# Designing a minibinder for a nucleotidyltransferase-like protein

The target is a nucleotidyltransferase-like protein from Gammaproteobacteria.

Target sequence: MSISKLNLPVNIAGYGFWQKLAGLPFVKAVYLFGSRARGDARPKSDIDLAVNCPEASLKQWQEVLDIVEDADTLLAINVIRYDHLGDSVFRHKIDQSKVVVYESRNA

Starting binder sequence: MRRERLYRAFEEIKRALREAIFSEDGPAYFRAIKARLKAMEKLVEDDEDLEDLFDDFIIELEEFVRLLRERRRRRRQ

Predicted starting complex, target first:
């Protein structure tokens, strides 16, 4: 069955792009990070996303970028490809605070 | 009068959103509006009262976008 519930702060949970991202068969996980994941965001704060899609082609990654670009929000969305971060300081910082918005059960 | 300029910009953005929602070039207009909002955010970073006002604008604008999209959906019926 489709994904019925995502783990998100209430004030950003209503955007349609979340379900569009979670509906992509090649996406294994969507993480929220940054101020909104830490709980210190302002209404104007960016939405910072990390998408885990280790088997995605470049064309499939473009689908993620297109969904974000067309999102139904005036807030800036910064999306990065989690599986390309390797063992980096930046990945470690994401892992410390990230909220797992979506994670595929069968991949 | 930075406050007055923010209110004027806010009203201009509301008008632009109406155009974007019903235009076939709407996605490009919507992206331009997002860029303008990001630039305005930088202009208020040094003043806590203006930052709070900008936050209030964002809350109102997001609700406004939701209402406009609902109205567009109804018209397509």
């Amino acid at each position: 069955m489709s994904i019925s519930k995502l783990n998100l702060p209430v004030n950003i949970a209503g955007y349609g792009f979340w379900q569009k991202l979670a509906g992509l068969p090649f996406v294994k996980a969507v993480y929220l990070f940054g101020s909104r994941a830490r709980g210190d965001a302002r209404p104007k704060s960016d939405i910072d996303l990390a998408v885990n899609c280790p088997e995605a082609s470049l064309k499939q990654w473009q689908e993620v970028l297109d969904i974000v670009e067309d999102a139904d929000t005036l807030l800036a969305i910064n999306v990065i490809r989690y599986d390309h971060l390797g063992d980096s300081v930046f990945r470690h910082k994401i892992d410390q605070s990230k909220v797992v918005v979506y994670e595929s059960r069968n991949a | 009068m930075r406050r007055e300029r923010l209110y004027r910009a806010f009203e201009e953005i509301k008008r632009a959103l109406r155009e974007a929602i019903f235009s076939e070039d709407g996605p490009a207009y919507f992206r331009a509006i997002k860029a303008r909002l990001k630039a305005m955010e930088k202009l208020v970073e040094d003043d806590e009262d203006l930052e709070d006002l900008f936050d209030d604008f964002i809350i109102e604008l997001e609700e406004f976008v939701r209402l406009l999209r609902e109205r567009r959906r109804r018209r397509r019926q």

All structures and binding effects described here are computed predictions, and none has been measured.

## Charged contacts on helices 2 and 3

Step 1 makes K38Y/D52A/E62D, after which the binder is predicted to bind far less tightly. In the starting design, binder K38 forms a salt bridge with target D46, and binder D52 with target R42. Binder E62 hydrogen-bonds to target Y15, T73 and the backbone of L74. The variant has no reliable placement on the target, so its contacts are unknown. Plausibly, removing the charges breaks the bridges, while aspartate, a carbon shorter than glutamate, falls short of its partners.

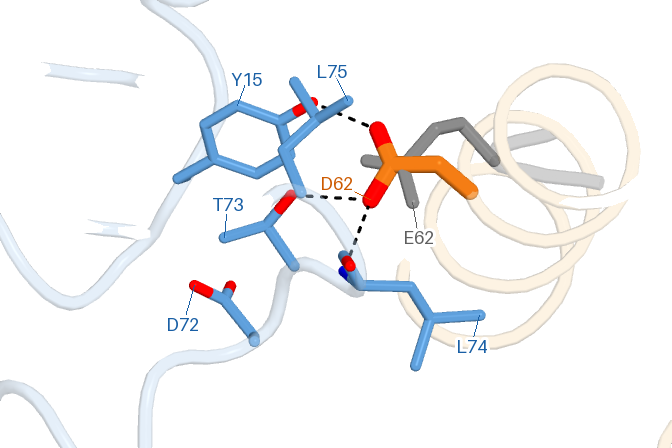
E62D is shown near target Y15, T73 and L74, with the old side chain gray, the new one orange and target residues blue. Each close-up shows one of several predicted models, with close polar atoms joined by dashes; the description keeps to bonds found in a majority of the models.

Against the target, E4S/E51D/R69M in step 2 makes for a better binder in the prediction. Binder D51 keeps the salt bridges to target R42 and K44, without the glutamate's packing. Binder D55 gains a bridge to K44 as binder E41 loses one. M69 gives up the arginine's bridge to target D72 and only grazes it, and position 4 stays off the interface. The acids may now fit around K44 better, though no mutation is tested alone. This becomes the best design so far.

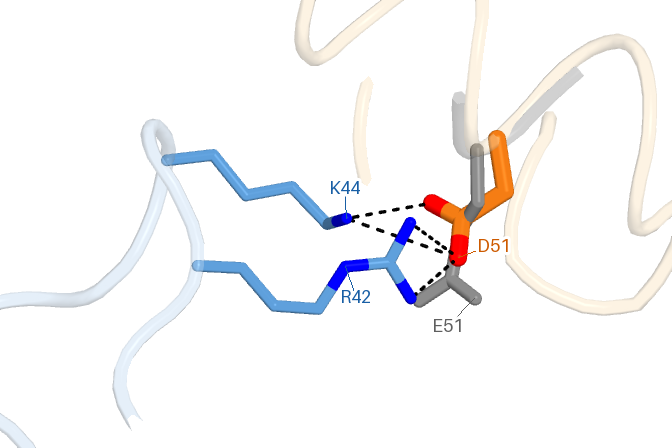
E51D is shown with target R42 and K44.

## Beside target Y15 and the R42–K44 loop

In step 3, M40I/R66L/R72L leaves the binder's predicted hold looser than that of the best design so far. None of these binder positions had a lasting contact with the target. L66 now brushes target G14 and Y15, while binder D55 stops packing against target K44. Such small shifts do not clearly explain the decline.

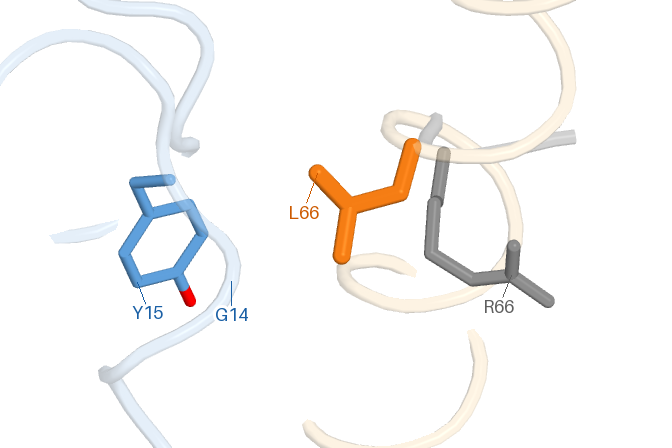
R66L is shown with target G14 and Y15.

Following E41L/I59L/L61F in step 4, the binder is expected to bind much less tightly. Binder E41, I59 and L61 lay against target K44, P43 and L74 respectively, and the variant cannot be placed with confidence. Leucine removes a negative charge beside K44, and phenylalanine may crowd L74, but either explanation is an inference.

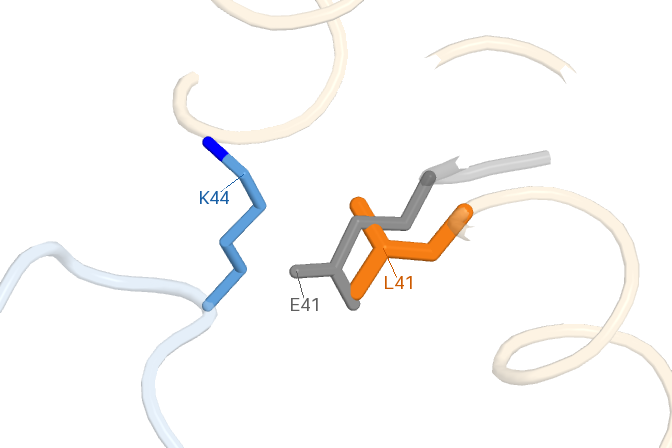
E41L is shown with target K44.

Step 5, D52T/D55F/V65F, makes for a far worse predicted binder, with no dependable binding geometry. Binder D55 was closely tied to the target's R42–K44 loop: it rested along it, paired with the charges of R42 and K44, and hydrogen-bonded to the K44 backbone. A phenyl ring can make none of those polar interactions. Threonine also removes the charge that binder D52 offered R42, and F65 adds bulk where valine met target L74.

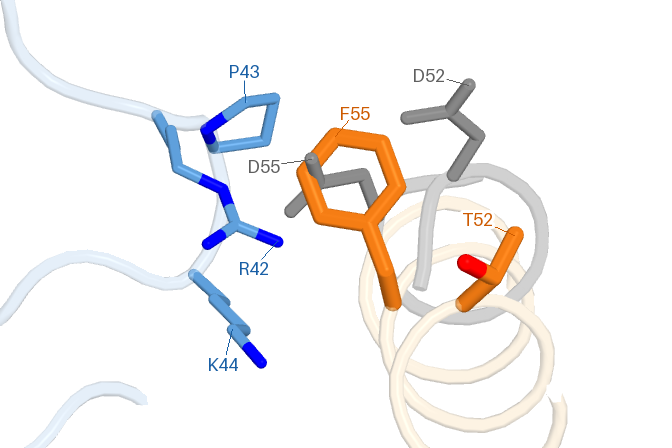
D55F and D52T are shown with target R42, P43 and K44.

L37M/D55Y/M69F, in step 6, loosens the modelled hold greatly, and again no trustworthy complex emerges. Binder L37 touched target L74, and M69 only skimmed target D72. Tyrosine at 55 can hydrogen-bond, but it is uncharged and much larger than aspartate. Together with step 5, this suggests that the target's basic loop prefers a small acid there, although both variants carry other changes.

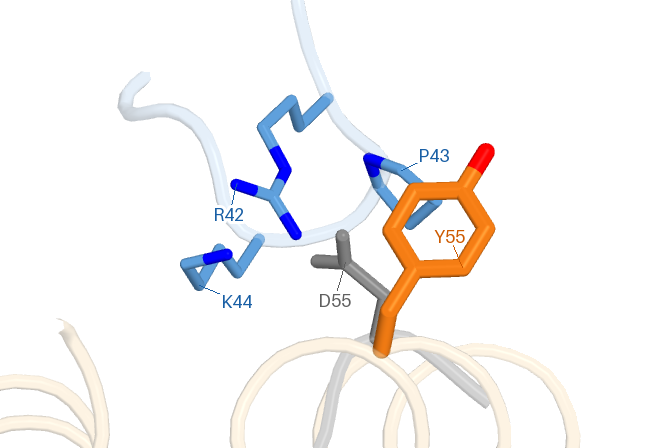
D55Y, laid onto the earlier design's pose, is shown with target R42, P43 and K44.

## Target L74 and the surface around it

With G26I/F30L/I33L in step 7, the binder is predicted to bind more tightly. Binder F30 lay against target T73 and L74, whereas L30 meets D72 and L74. L33 settles against L74, which isoleucine scarcely reached. I26 makes no lasting target contact, though replacing glycine may steady helix 2.

Nearby, binder P27 gains contact with target D70, binder R31 forms a salt bridge with D70, and binder K34 leans on target L75. Binder L17 loses touch with target L74. Helix 2 seems to sit more snugly, and all three mutations are carried forward into the new best design so far.

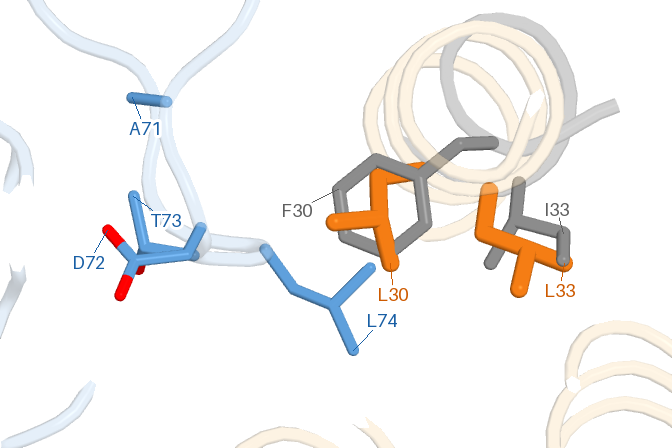
F30L and I33L are shown with target A71, D72, T73 and L74.

Step 8 tries E24D/R66L/R72L, which makes for a worse binder in the model. Binder positions 24 and 72 stay clear of the target, while L66 now rests against target G14 and Y15. The added contact brings no net predicted benefit. Perhaps the arginines help through overall charge or helix stability, which a contact pattern would not reveal.

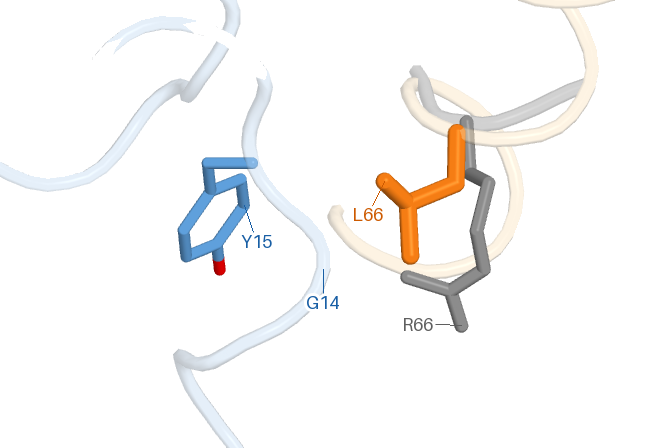
R66L is shown beside target G14 and Y15.

R15A/I59V/R66L, step 9, leaves the predicted grip looser. Binder position 15 is off the interface, the smaller V59 still touches target P43, and L66 again lies against target G14 and Y15. R66L is common to steps 3, 8 and 9, each with weaker predicted binding, so it is the natural suspect, though it is never tested alone.

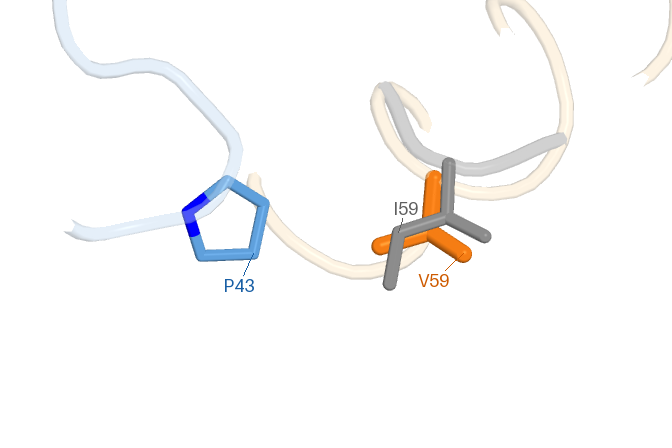
I59V is shown with target P43.

After R31I/L37E/L61A in step 10, the binder is expected to bind far more weakly, and its position on the target is uncertain. Binder R31 formed salt bridges with target E69 and D70, which isoleucine cannot do. Binder L37 and L61 both helped enclose target L74. Glutamate would put a charge against that hydrophobic side chain, and alanine would leave a gap, so each mutation could contribute.

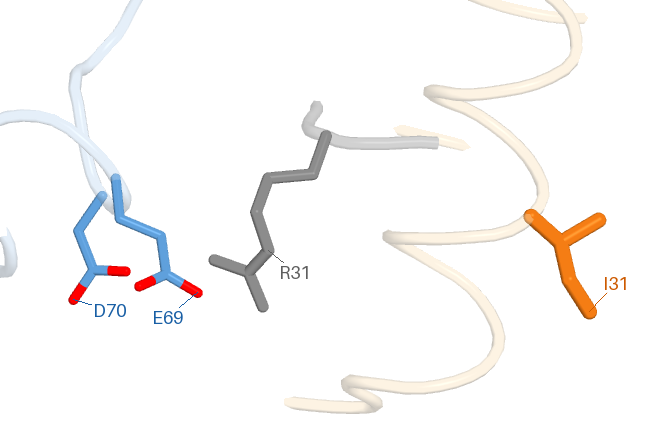
R31I, laid onto the earlier design's pose, is shown with target E69 and D70.

Step 11 introduces K34R/I58M/V65R and gives a binder predicted to be about as good as the best design so far. Binder R34 keeps its contacts with target L74 and L75 and adds hydrogen bonds to the backbone of E69, A71 and T73. R65 bonds to the target's D72 backbone and lies along D72, T73 and L74. M58 stays on target K44 and trades P43 for L74.

Binder L17 regains target L74, but binder L30 and L61 lose it, and M69 leaves target D72. The gains and losses may simply cancel. These mutations are not kept.

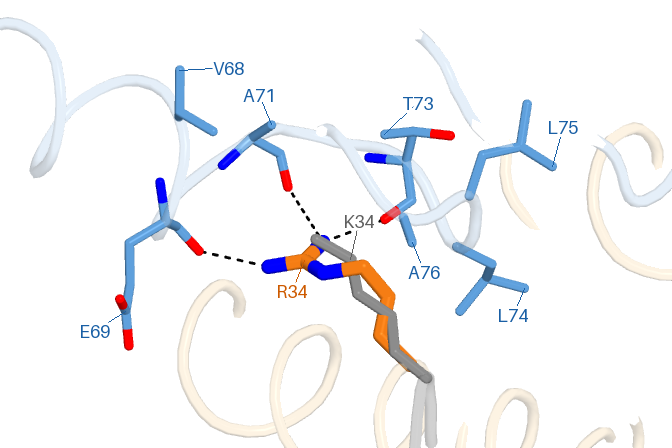
K34R is shown with target E69, A71, T73, L74 and L75.

P27A/L37F/I58L in step 12 leaves the computed hold far looser. Binder A27 still touches target D70, and L58 keeps target P43 and K44 while adding L75. However, F37 loses the leucine's contact with target L74, and binder L30 comes away from both D72 and L74. The ring probably fits poorly here and disturbs helix 2, a reminder that a larger hydrophobic residue need not make more contact.

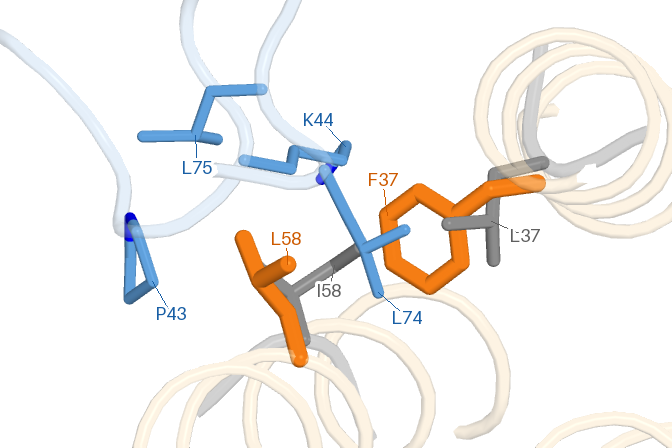
I58L and L37F are shown with target P43, K44, L74 and L75.

Following L30F/L53M/M69F in step 13, the binder should, by prediction, bind about as tightly as the best design so far, which stays in place. Binder F30 returns to target T73 and L74, F69 touches target D72 as methionine did, and position 53 stays out of contact. Binder R31 loses its bridge to target D70, K34 its contact with L75, and E62 its packing against L74, at little apparent cost.

Position 30 therefore seems to accept either hydrophobic residue. M69F also appears tolerable, which points toward L37M or D55Y as the trouble in step 6.

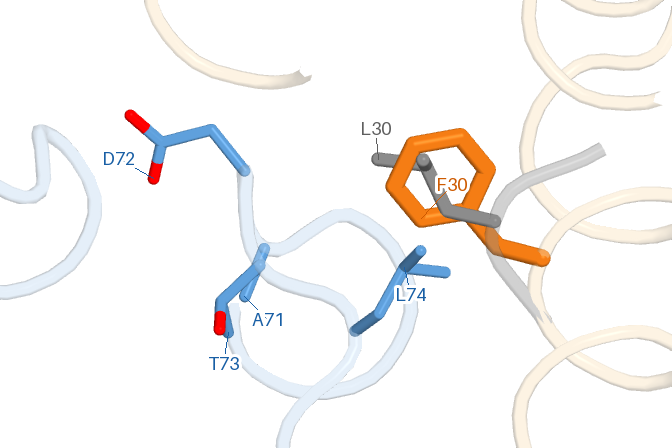
L30F is shown with target A71, D72, T73 and L74.

## Binder E62 and the packing around it

Against the target, step 14's R31E/K34Y/E62K makes for a much worse predicted binder, one that finds no convincing placement. R31E sets a negative charge where the binder faced the acidic target residues E69 and D70. K34Y puts a rigid ring where a flexible chain lay along target L74 and L75. E62K replaces a hydrogen-bond acceptor with a donor, which should be a poor partner for the backbone NH of target L74.

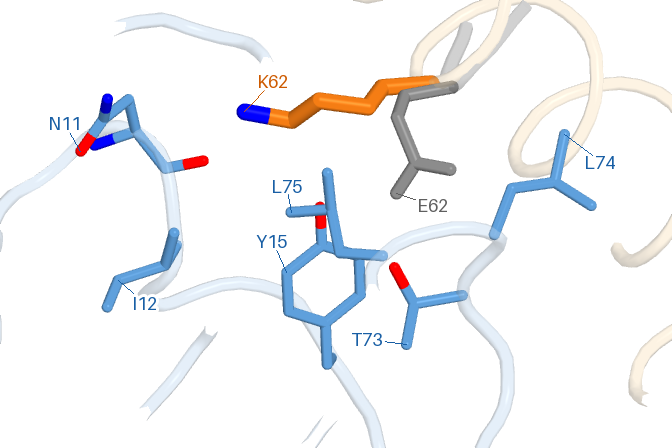
E62K, laid onto the earlier design's pose, is shown with target Y15, T73, L74 and L75.

In step 15, K38R/D52H/E62R weakens the predicted hold sharply, and the variant's contacts cannot be trusted. Binder K38 paired with target D46 and touched A76, and arginine at least preserves its charge. Histidine gives up the negative charge that binder D52 presented to target R42. Arginine at 62, like lysine, cannot accept hydrogen bonds as glutamate does around target Y15, T73 and L74.

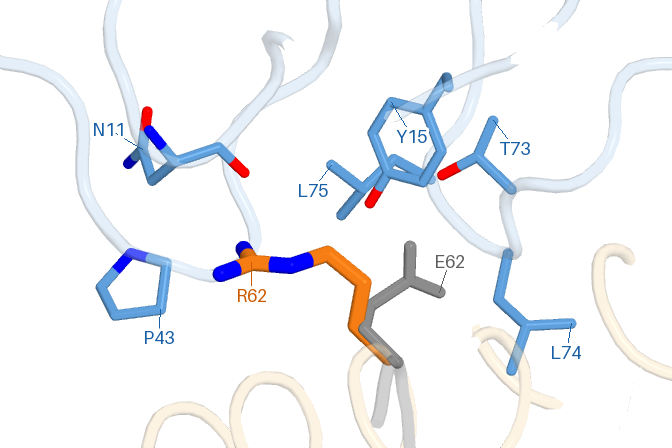
E62R is shown with target Y15, P43, T73, L74 and L75.

Following P27Y/L30R/L37A in step 16, the binder is predicted to bind much more weakly. Binder Y27 maintains contact with target D70. R30 stays against target D72 and hydrogen-bonds to the backbone of D70 and A71, but no longer touches L74. A37 does not reach L74 either, and binder K34 loses target L75. The new polar bonds apparently cannot make up for stripping hydrophobic cover from L74.

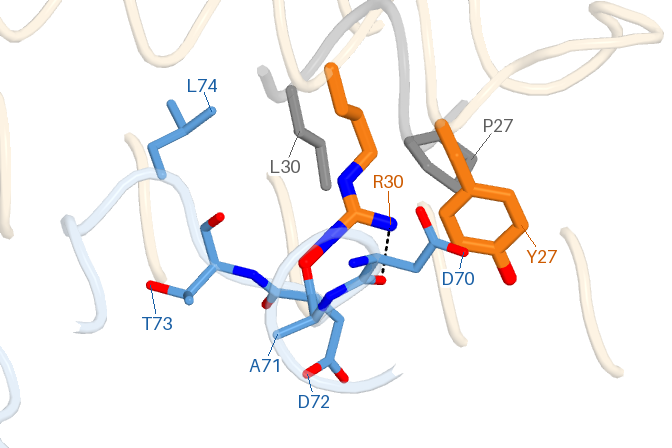
L30R and P27Y are shown with target D70, A71, D72, T73 and L74.

Step 17, E41A/I58W/I59L, makes for a far worse binder in the calculation. Binder A41 and L59 still touch target K44 and P43 respectively, while W58 keeps K44 and exchanges P43 for L75.

Elsewhere, binder D55 loses its hydrogen bond to the target's K44 backbone, binder L30 loses target L74, and binder K34 swaps contact with target L75 for a bond to the T73 backbone. The bulky tryptophan may pry the surfaces apart. E41A and I59L remain suspects too, since both positions also changed in step 4.

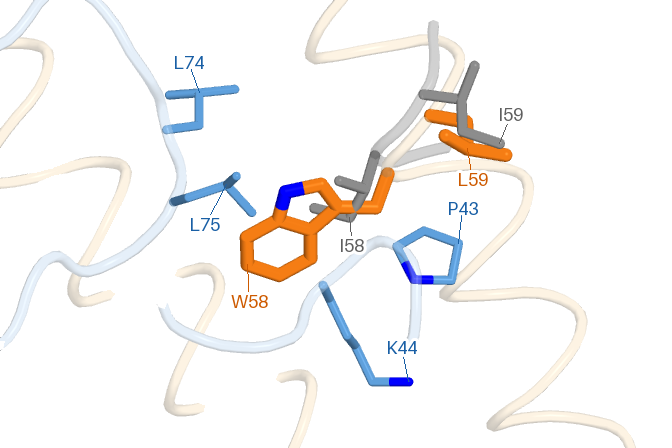
I58W and I59L are shown with target P43, K44, L74 and L75.

D51M/L61I/E62F, in step 18, leaves the expected hold far looser, with no well-defined complex. Methionine cannot form the salt bridges that binder D51 made with target R42 and K44, and isoleucine alters the shape that L61 presented to target L74. Phenylalanine at 62 offers surface but none of glutamate's hydrogen bonds. Every variant replacing E62 fares much worse in the predictions, which suggests that both its reach and its carboxylate matter.

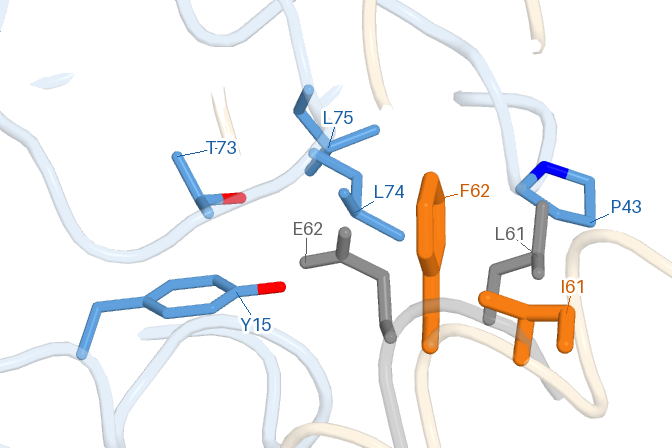
E62F and L61I are shown with target Y15, P43, T73, L74 and L75.

## What this target wants from a binder

The best design overall comes from step 7 and carries E4S/G26I/F30L/I33L/E51D/R69M. It is predicted to bind better than the starting design, with a confidently modelled interface.

Final binder sequence: MRRSRLYRAFEEIKRALREAIFSEDIPAYLRALKARLKAMEKLVEDDEDLDDLFDDFIIELEEFVRLLMERRRRRRQ

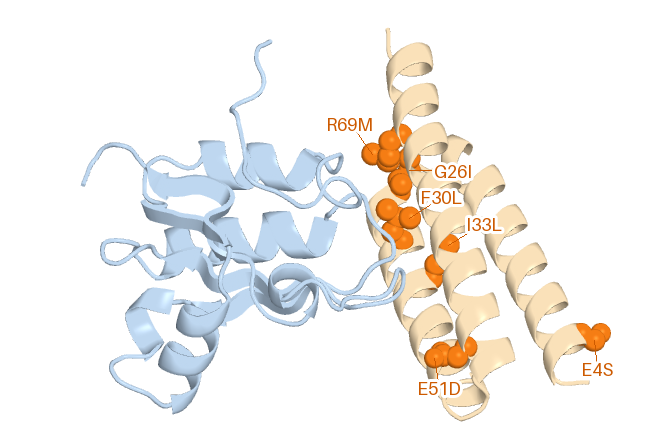
The final complex is shown with the target pale blue, the binder pale orange and the side chains that differ from the start as orange spheres.

Because mutations always came in groups, preferences at single positions are inferences. The predictions favor a hydrophobic pocket for target L74, built from binder L30, L33, L37, L61 and V65, with K34 alongside. Leucine is the best-supported choice at 37 and 61. Position 30 also accepts phenylalanine, and arginine at 34 and 65 is tolerated in one combination. Beside this pocket, the predictions favor glutamate at 62, hydrogen-bonding to target Y15, T73 and the L74 backbone.

They also favor complementary charges. Binder acids at 51, 52 and especially 55 face target R42 and K44, with E41 nearby, while binder R31 faces target E69 and D70, and binder K38 faces target D46. Medium-sized hydrophobic residues, I58 and I59, cover target P43.

The predictions argue against removing or reversing those charges, placing aromatic rings at binder positions 37, 55, 58 or 62, and replacing R66 with leucine. They also disfavor trading hydrophobic cover on target L74 for new hydrogen bonds, an exchange that at best breaks even here.